Q: The target is a bacterial HTH arsR-type domain-containing protein.

Target sequence: MEKIYIDTAKILKAISDPKRLKIVDMLSCREQCACKLQKAFAITQPTLSHDMKVLVESGLIIDRRDGKNIFYSLNPEALKEFHTIMGEIFKNKLHCVCDGHGSHEKKAAGQP

Starting antibody Fv, numbered sequentially along each chain: VH: QVQLQESGPGLVAPSQSLSITCTVSGFDLADFKVNWVRQPPGKGLEWLGMISLSGRTYYNSALKSRLSISKDNSKSQVFLKMNSLHTDDTARYYCARQFLYDIDYWGQGTTVTVSS VL: DIVLTQSPASLSASVGETVTITCRASGNVYDNLAWYQQKQGKSPQLLVYYADYLQDGVPSRFSGSGSGTQYSLKINSLQPDDFGSYYCQHTRNNVTTFGGGTKLEIK

The predicted pose of the binder on its target:
Amino acid sequence: MEKIYIDTAKILKAISDPKRLKIVDMLSCREQCACKLQKAFAITQPTLSHDMKVLVESGLIIDRRDGKNIFYSLNPEALKEFHTIMGEIFKNKLHCVCDGHGSHEKKAAGQP
Amino acid sequence: QVQLQESGPGLVAPSQSLSITCTVSGFDLADFKVNWVRQPPGKGLEWLGMISLSGRTYYNSALKSRLSISKDNSKSQVFLKMNSLHTDDTARYYCARQFLYDIDYWGQGTTVTVSS
Amino acid sequence: DIVLTQSPASLSASVGETVTITCRASGNVYDNLAWYQQKQGKSPQLLVYYADYLQDGVPSRFSGSGSGTQYSLKINSLQPDDFGSYYCQHTRNNVTTFGGGTKLEIK
């Protein structure tokens, strides 16, 4: 299995859950504290902590601790990298990966 | 083909500053992260820092006060500066490309010796 | 920050033997664990990513395993070309951590 598919699938799995996807959307506007996210979803700290660890380890979200508070923000670098890969996979091509002959060679991610 | 090549001073005196240039080819610095990693003789790899696609920098917390990473996308160059050198900073210094999680291409490294 | 602890620090083995190198993380890394090989005098090369996926071109006698905080690299049927140093790696919040390394010497 080519590495690009493994890495992309990991990111997709992290946001395939509706709650985690909504969290990502909420963070697109600004950094949010864990307390606000708990309130928005009416969930416990352990439940939120699990969801946020999944998102942080996917690279989509950055966490930082400030005293007793934890803050989360989007990682714009990971989003740019992800969009680049998805653009390559969804690009309308003359040749596809399944053709075997004349197939479009997937380049290292991030090539223009 | 993807290549990274480090160029540094070789020998530097203690208390002075180190400057290393990483020249890249085969990819655009606007699309990839570049890491700096060093390896003292006979020892393991130590991550120094990374400059992201957008130019944001991240550093090893133990060394942050002495490090500065920058780049010039138009010249395909990434720069490492380390201040207040000690003999313990003697190492081979690598620049290495990253996309997403993992480092896929490494330069050959350049040896820097810190000695009076 | 996550701390990665490798063991053993060094290891000697004969050609044909099977060896296992371990990497323990200070917290759950959710399989975001890579392995690198560094042959004497060379730059590191990626072997394994996402805990158990082999990089293209890596012989199938290499395998990664583990979950949570405990990960391993296994080398079956050791060859002379396998000696060198091995490092585990994790990245979180744009900060990269390497393990201390394992030096593998062939008897």
């Amino acid at each position: 299995m080519e590495k690009i598919y493994i890495d992309t699938a990991k990111i997709l799995k992290a946001i395939s859950d509706p709650k985690r996807l909504k969290i990502v959307d909420m963070l697109s506007c600004r950094e949010q504290c864990a307390c606000k996210l708990q309130k928005a979803f009416a969930i416990t700290q352990p439940t939120l902590s699990h969801d946020m660890k999944v998102l942080v380890e996917s690279g989509l979200i950055i966490d930082r601790r400030d005293g007793k508070n934890i803050f989360y923000s989007l990682n714009p670098e990971a989003l740019k990298e992800f969009h680049t890969i998805m653009g390559e996979i969804f690009k309308n091509k003359l040749h596809c990966v399944c053709d075997g002959h004349g197939s479009h060679e997937k380049k290292a991610a991030g090539q223009p | 083909q993807v290549q990274l090549q480090e160029s540094g001073p070789g020998l530097v005196a203690p208390s002075q500053s180190l400057s290393i240039t990483c020249t890249v080819s085969g990819f655009d610095l606007a699309d990839f992260k570049v890491n700096w990693v060093r390896q003292p003789p006979g020892k393991g790899l130590e991550w120094l820092g990374m400059i992201s696609l957008s130019g944001r920098t991240y550093y090893n917390s133990a060394l942050k006060s002495r490090l500065s990473i920058s780049k010039d996308n138009s010249k395909s160059q990434v720069f490492l500066k380390m201040n207040s050198l000690h003999t313990d900073d003697t190492a081979r210094y690598y620049c290495a490309r990253q996309f997403l999680y993992d480092i896929d291409y490494w330069g050959q490294g350049t040896t820097v010796t810190v000695s009076s | 920050d996550i701390v990665l602890t490798q063991s053993p620090a060094s290891l000697s083995a004969s050609v044909g033997e099977t060896v296992t190198i371990t990497c323990r993380a200070s917290g759950n890394v959710y399989d975001n664990l890579a392995w690198y090989q560094q042959k004497q005098g060379k730059s590191p090369q990626l072997l394994v990513y996402y805990a158990d996926y082999l990089q293209d071109g890596v012989p199938s006698r290499f395998s990664g395993s583990g979950s949570g905080t405990q990960y391993s690299l296994k080398i079956n049927s050791l060859q002379p070309d396998d000696f060198g140093s091995y490092y585990c790696q994790h990245t979180r919040n744009n900060v990269t951590t390497f393990g201390g390394g394992t030096k593998l010497e062939i008897k």

A: The structures and binding effects discussed here all come from computer models, and none is an experimental result.

Q: What does VH Y101R do?

A: It is predicted to weaken binding. In CDR-H3, the tyrosine lies against target D7, K10 and S58 and hydrogen-bonds to the S58 backbone. Arginine keeps that bond and adds a salt bridge to D7, but the packing goes, and neighboring VH F99 loses its contacts. The ring seems to be worth more than a charge pair.

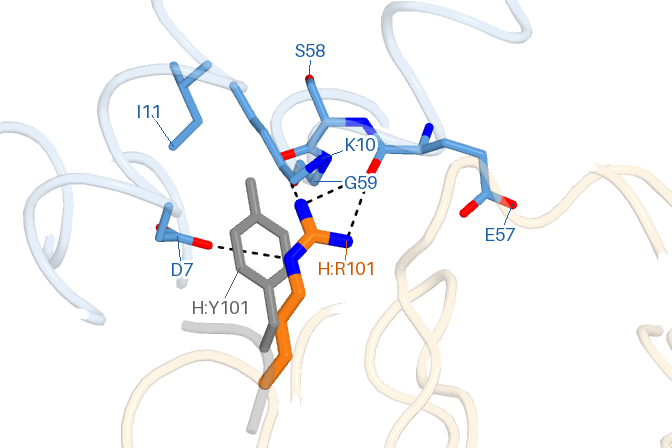
VH Y101R near target D7, K10 and S58, with the old side chain gray, the new one orange and the target blue. Throughout, dashed lines are the polar contacts of just the one model drawn; the text follows the consensus of the predictions, so the two can differ.

Q: How about VH D102H with VL T91K?

A: Predicted binding is much weaker. The CDR-H3 aspartate forms a salt bridge with target K3, while the CDR-L3 threonine only grazes target E57. Losing the bridge may hurt, but the mutant cannot be placed reliably on the target, and either mutation could be responsible.

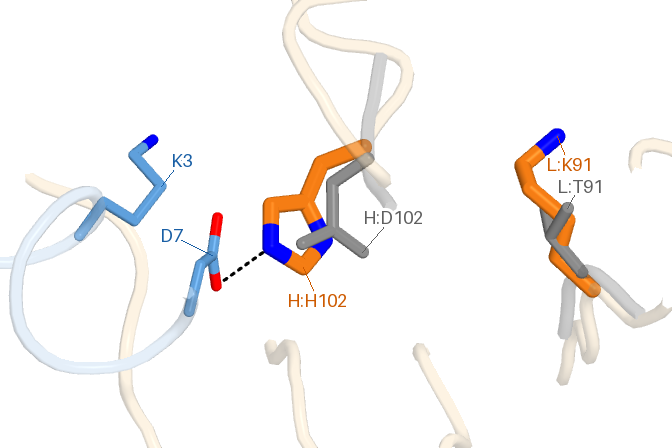
VH D102H/VL T91K, with target K3 and D7.

Q: And VH D31L?

A: Predicted affinity is about the same. Neither side chain makes a lasting contact from this CDR-H1 position, so the starting design remains the current lead.

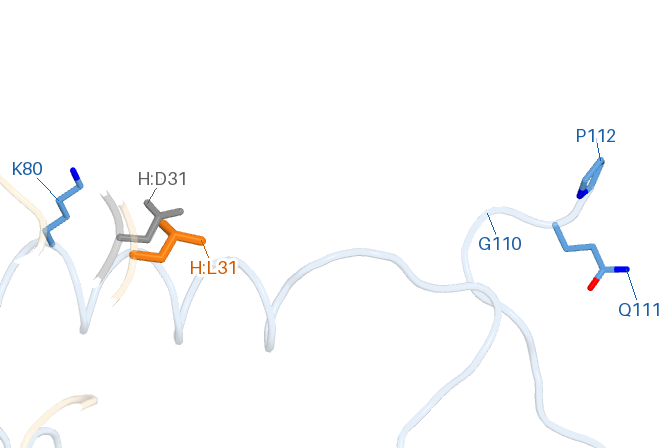
VH D31L, with target K80 and G110 to P112.

Q: What happens with VH L100G?

A: The mutant is expected to be a far weaker binder. This CDR-H3 leucine rests against target D7, I11, E81 and I85, and its backbone hydrogen-bonds to E81. With glycine, no dependable binding arrangement emerges. Removing the side chain probably uncovers the two isoleucines and may loosen the loop.

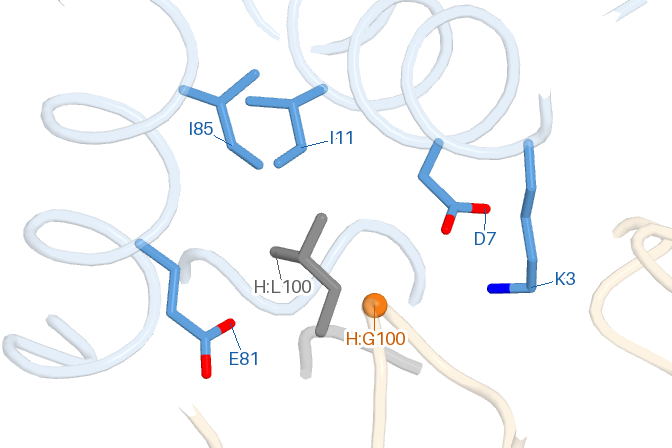
VH L100G, with target D7, I11, E81 and I85.

Q: What about VH F99L with VL Y50H?

A: Predicted affinity is higher, and this becomes the current lead. In CDR-H3, leucine keeps phenylalanine's contact with target E81 and trades I85 for I4. In CDR-L2, histidine preserves tyrosine's packing against target I6 and K10 and adds a hydrogen bond to D7. A compact polar ring plausibly suits that acidic neighbor, though the pair shares the credit.

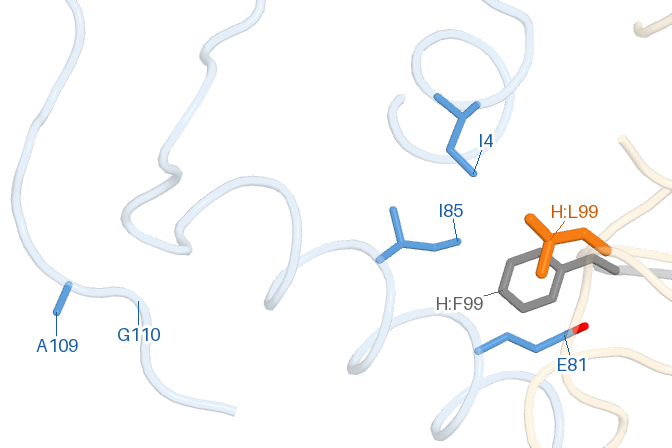
VH F99L, with target I4, E81 and I85.

Q: How does VL Y49L fare?

A: Predicted binding is much weaker. This framework tyrosine hydrogen-bonds to the backbone of target M1 and K3 and lies against K3 and I6. Leucine retains the packing but has no hydroxyl, so both bonds vanish. The target's N-terminus appears to need a polar partner as well as a nonpolar surface.

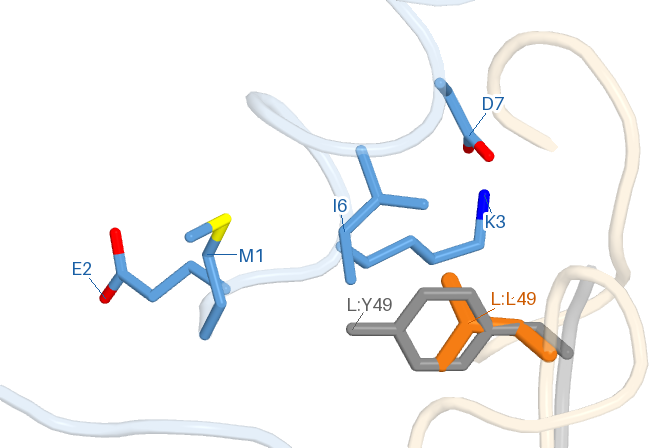
VL Y49L, with target M1, K3 and I6.

Q: And VL N32H/R92K?

A: The pair is predicted to weaken binding sharply. In CDR-L1, histidine bonds to the backbone of target E57, which asparagine only brushes in the current lead. In CDR-L3, lysine gives up arginine's packing on target V56 and E57 and moves the salt bridge from E57 to D63. VH L99 and Y101 also lose some packing, so the disturbance may spread, but its source is unclear.

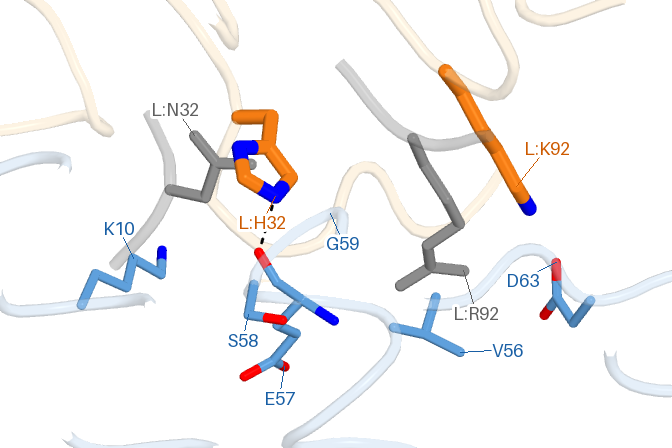
VL N32H/R92K, with target V56, E57 and D63.

Q: What does VH K33R do?

A: It is expected to give a stronger binder, and it joins the current lead. Both residues reach from CDR-H1 to pack against target E81 and form a salt bridge with it. Meanwhile, VH R56 gains contact with target P76 and a salt bridge to E77, as a few contacts elsewhere drop away. Arginine's broader charged group may fit this acidic stretch better.

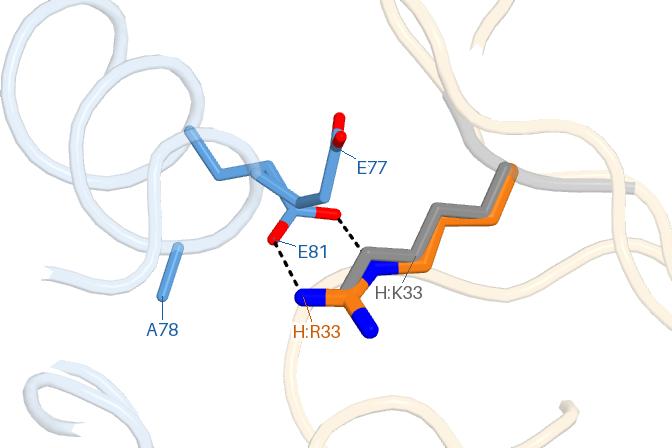
VH K33R, with target E77, A78 and E81.

Q: What about VH Y101E with VL N94L?

A: Predicted affinity is far lower. Glutamate loses the tyrosine's packing and its bond to the target S58 backbone, and brings a negative charge near target E57. In CDR-L3, leucine still touches target E77 but cannot replace asparagine's hydrogen bond to N75. Either loss could matter, though the result agrees with VH Y101R in favoring tyrosine.

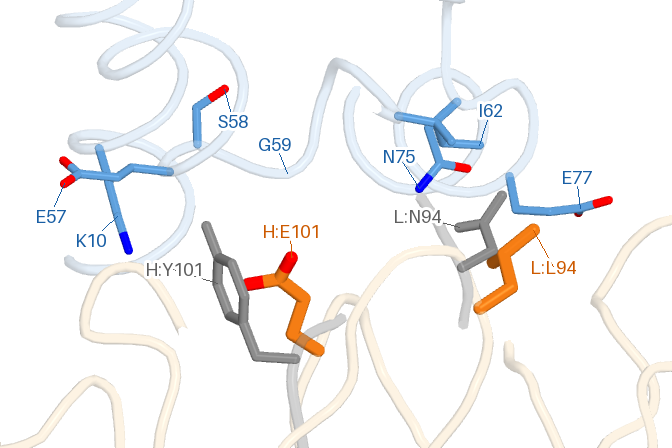
VH Y101E/VL N94L, with target E57, S58, N75 and E77.

Q: And VH L53W/R56Y?

A: This CDR-H2 pair is predicted to weaken binding. Tryptophan adds hydrogen bonds to target E77 and keeps leucine's contact with K80, but loses E81. Tyrosine hardly reaches E77, giving up arginine's salt bridge there and its packing on target P76. The lost charge pair or the added bulk could explain it.

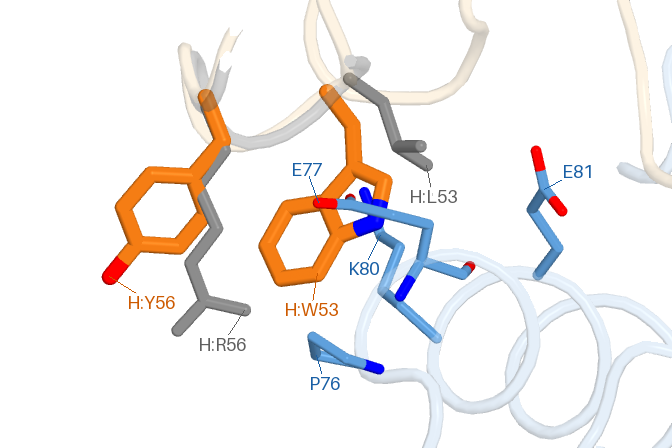
VH L53W/R56Y, with target P76, E77, K80 and E81.

Q: How does VH L99R compare?

A: Predicted binding is essentially unchanged, so leucine stays. Arginine keeps the contact with target E81 and reaches I85, which VH L100 stops touching. No salt bridge forms, suggesting that the long side chain serves mainly as packing surface.

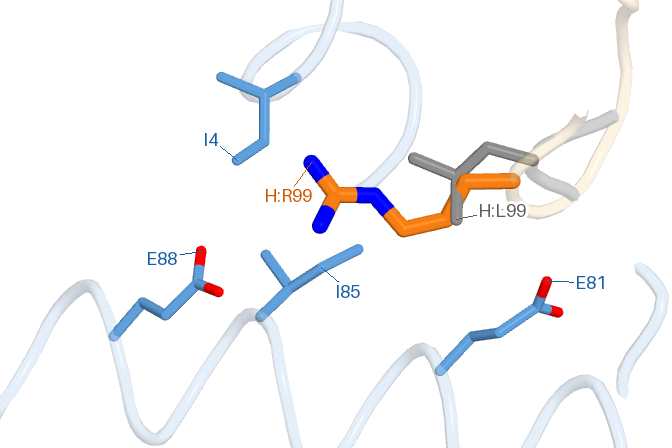
VH L99R, with target I4, E81, I85 and E88.

Q: What happens with VH S52G/L100F?

A: Predicted binding is stronger, and both mutations enter the current lead. Phenylalanine keeps leucine's contacts with target I11, E81 and I85 and adds D7 and F82. In CDR-H2, glycine gives up serine's hydrogen bond to target E77, and VH R56 loses its salt bridge, but the backbones of VH L53 and S54 now bond to E77. Fuller coverage of the hydrophobic patch would fit the VH L100G result, although a closer-fitting CDR-H2 may contribute too.

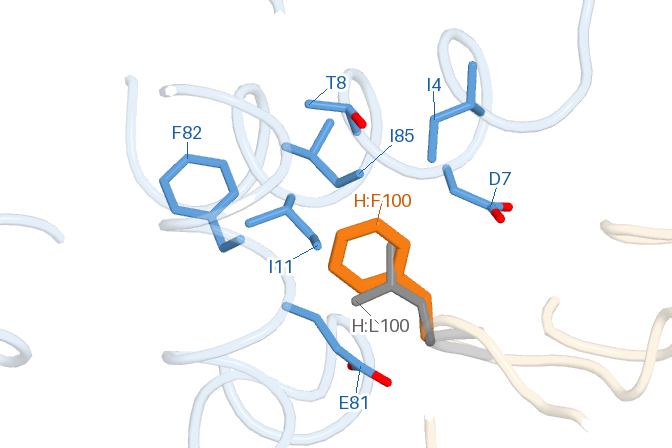
VH L100F, with target I11, F82 and I85.

Q: And VH Q98L with VL Y30G?

A: Predicted affinity holds about level, and neither is kept. Glutamine and leucine alike scarcely touch target E81 from CDR-H3. In CDR-L1, glycine sheds tyrosine's packing on target K53 and E57 but preserves the backbone bond to K10. That ring looks dispensable, unless the two effects cancel.

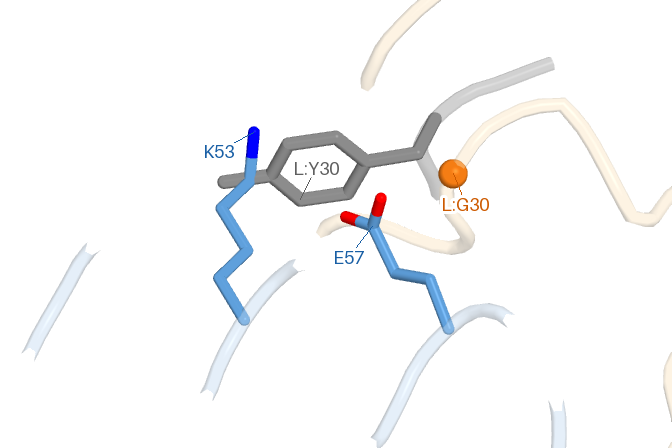
VL Y30G, with target K53 and E57.

Q: What about VL N28R?

A: Predicted binding stays much the same, and the mutation is left out. The CDR-L1 asparagine only skims target E57, and arginine finds no steady partner for its charge.

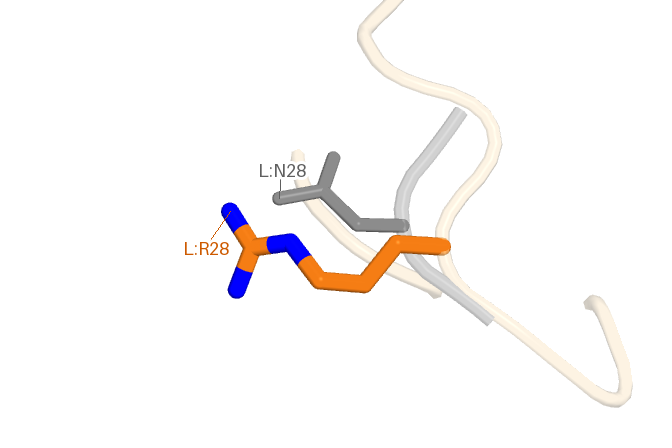
VL N28R, with no target residue close enough to be drawn.

Q: How does VH L53G with VL Y30G fare?

A: The mutant is expected to be a stronger binder and becomes the current lead. VH G53 drops leucine's packing on target K80 and E81 while keeping the backbone bond to E77. VL G30 again gives up target K53 and E57 while holding K10. Elsewhere, VH A30 gains a backbone bond to target K80, VH D31 meets T84, and VH L99 reaches I85. Less bulk may let the heavy chain settle closer, though neither mutation is tested alone.

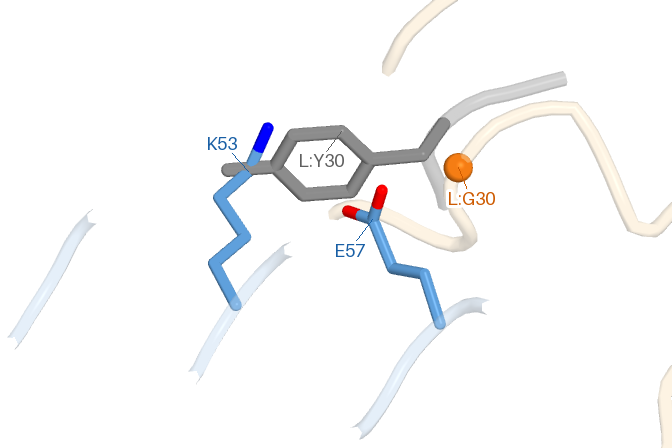
VL Y30G, with target K53 and E57.

Q: What does VH D31N do?

A: Predicted affinity barely moves, so aspartate stays. Both residues rest against target T84, suggesting that this contact does not depend on charge.

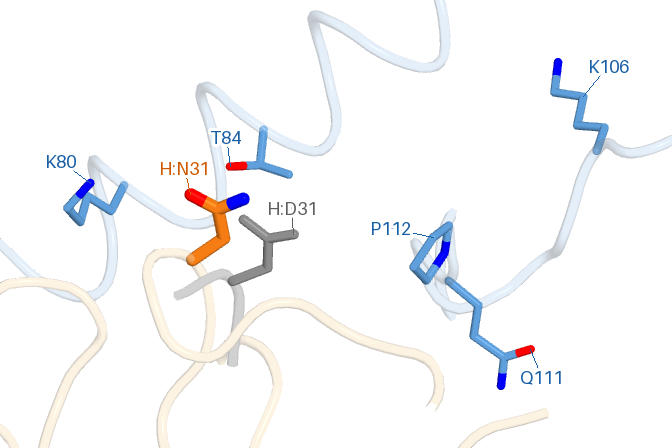
VH D31N, with target K80 and T84.

Q: And VH A30D?

A: Predicted binding is about the same, and alanine remains. This CDR-H1 position bonds to target K80 through its backbone either way, and aspartate adds no salt bridge.

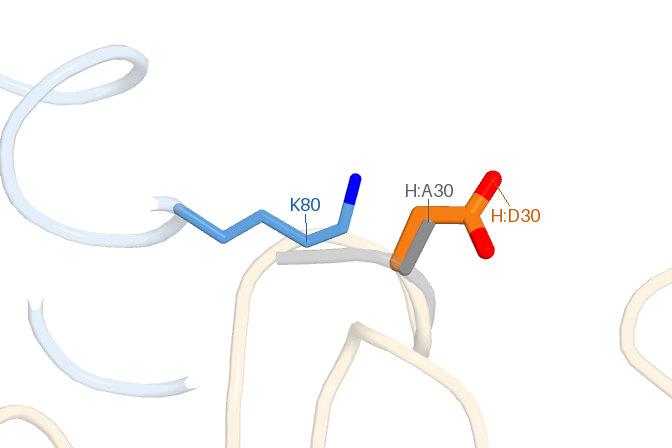
VH A30D, with target K80.

Q: What about VH F27P?

A: It is predicted to leave binding much as it is, and is not carried forward. Neither residue makes steady contact with the target from this part of CDR-H1.

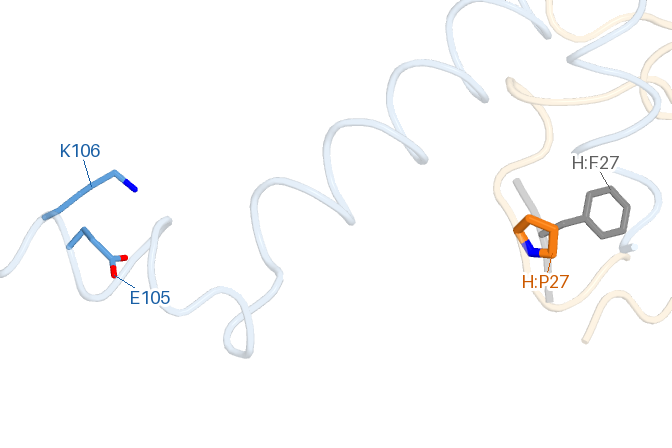
VH F27P, with target E105 and K106.

Q: Which design comes out best overall?

A: The one carrying VH K33R/S52G/L53G/F99L/L100F and VL Y30G/Y50H. Its predicted binding is far stronger than the starting design's, and its interface is modelled with confidence.

Final sequence: VH: QVQLQESGPGLVAPSQSLSITCTVSGFDLADFRVNWVRQPPGKGLEWLGMIGGSGRTYYNSALKSRLSISKDNSKSQVFLKMNSLHTDDTARYYCARQLFYDIDYWGQGTTVTVSS VL: DIVLTQSPASLSASVGETVTITCRASGNVGDNLAWYQQKQGKSPQLLVYHADYLQDGVPSRFSGSGSGTQYSLKINSLQPDDFGSYYCQHTRNNVTTFGGGTKLEIK

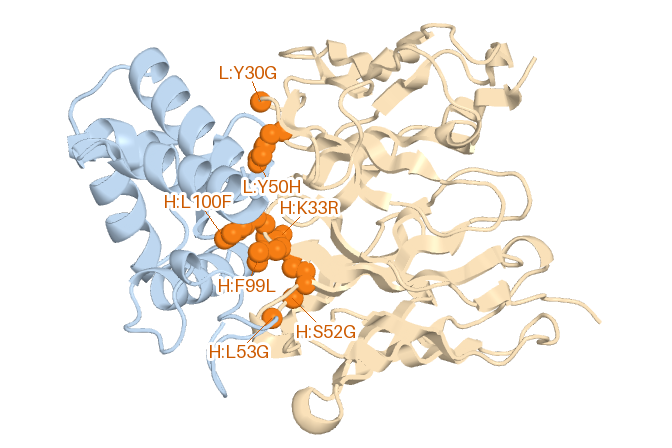
The final complex, with the target pale blue, the binder pale orange and side chains that differ from the start as orange spheres.

Q: What does this target want from a binder?

A: The predictions favor a large hydrophobic side chain at VH 100, covering target I11, F82 and I85, and tyrosines at VH 101 and VL 49 that combine packing with bonds to the target backbone. They prefer arginine at VH 33 opposite target E81. The best design also pairs VH D102 with target K3, VL H50 with D7, VL R92 and N93 with D63, and VL N94 with N75, though these are not tested singly.

Glycine is favored at VH 52 and 53 and VL 30, each as part of a pair, where backbone bonds seem to matter more than bulk. VH 27, 30, 31 and 99 and VL 28 tolerate the alternatives tried. The predictions argue against removing the side chain at VH 100, putting a charge at VH 101 or replacing VL Y49 with leucine, and more tentatively against large rings at VH 53 and 56.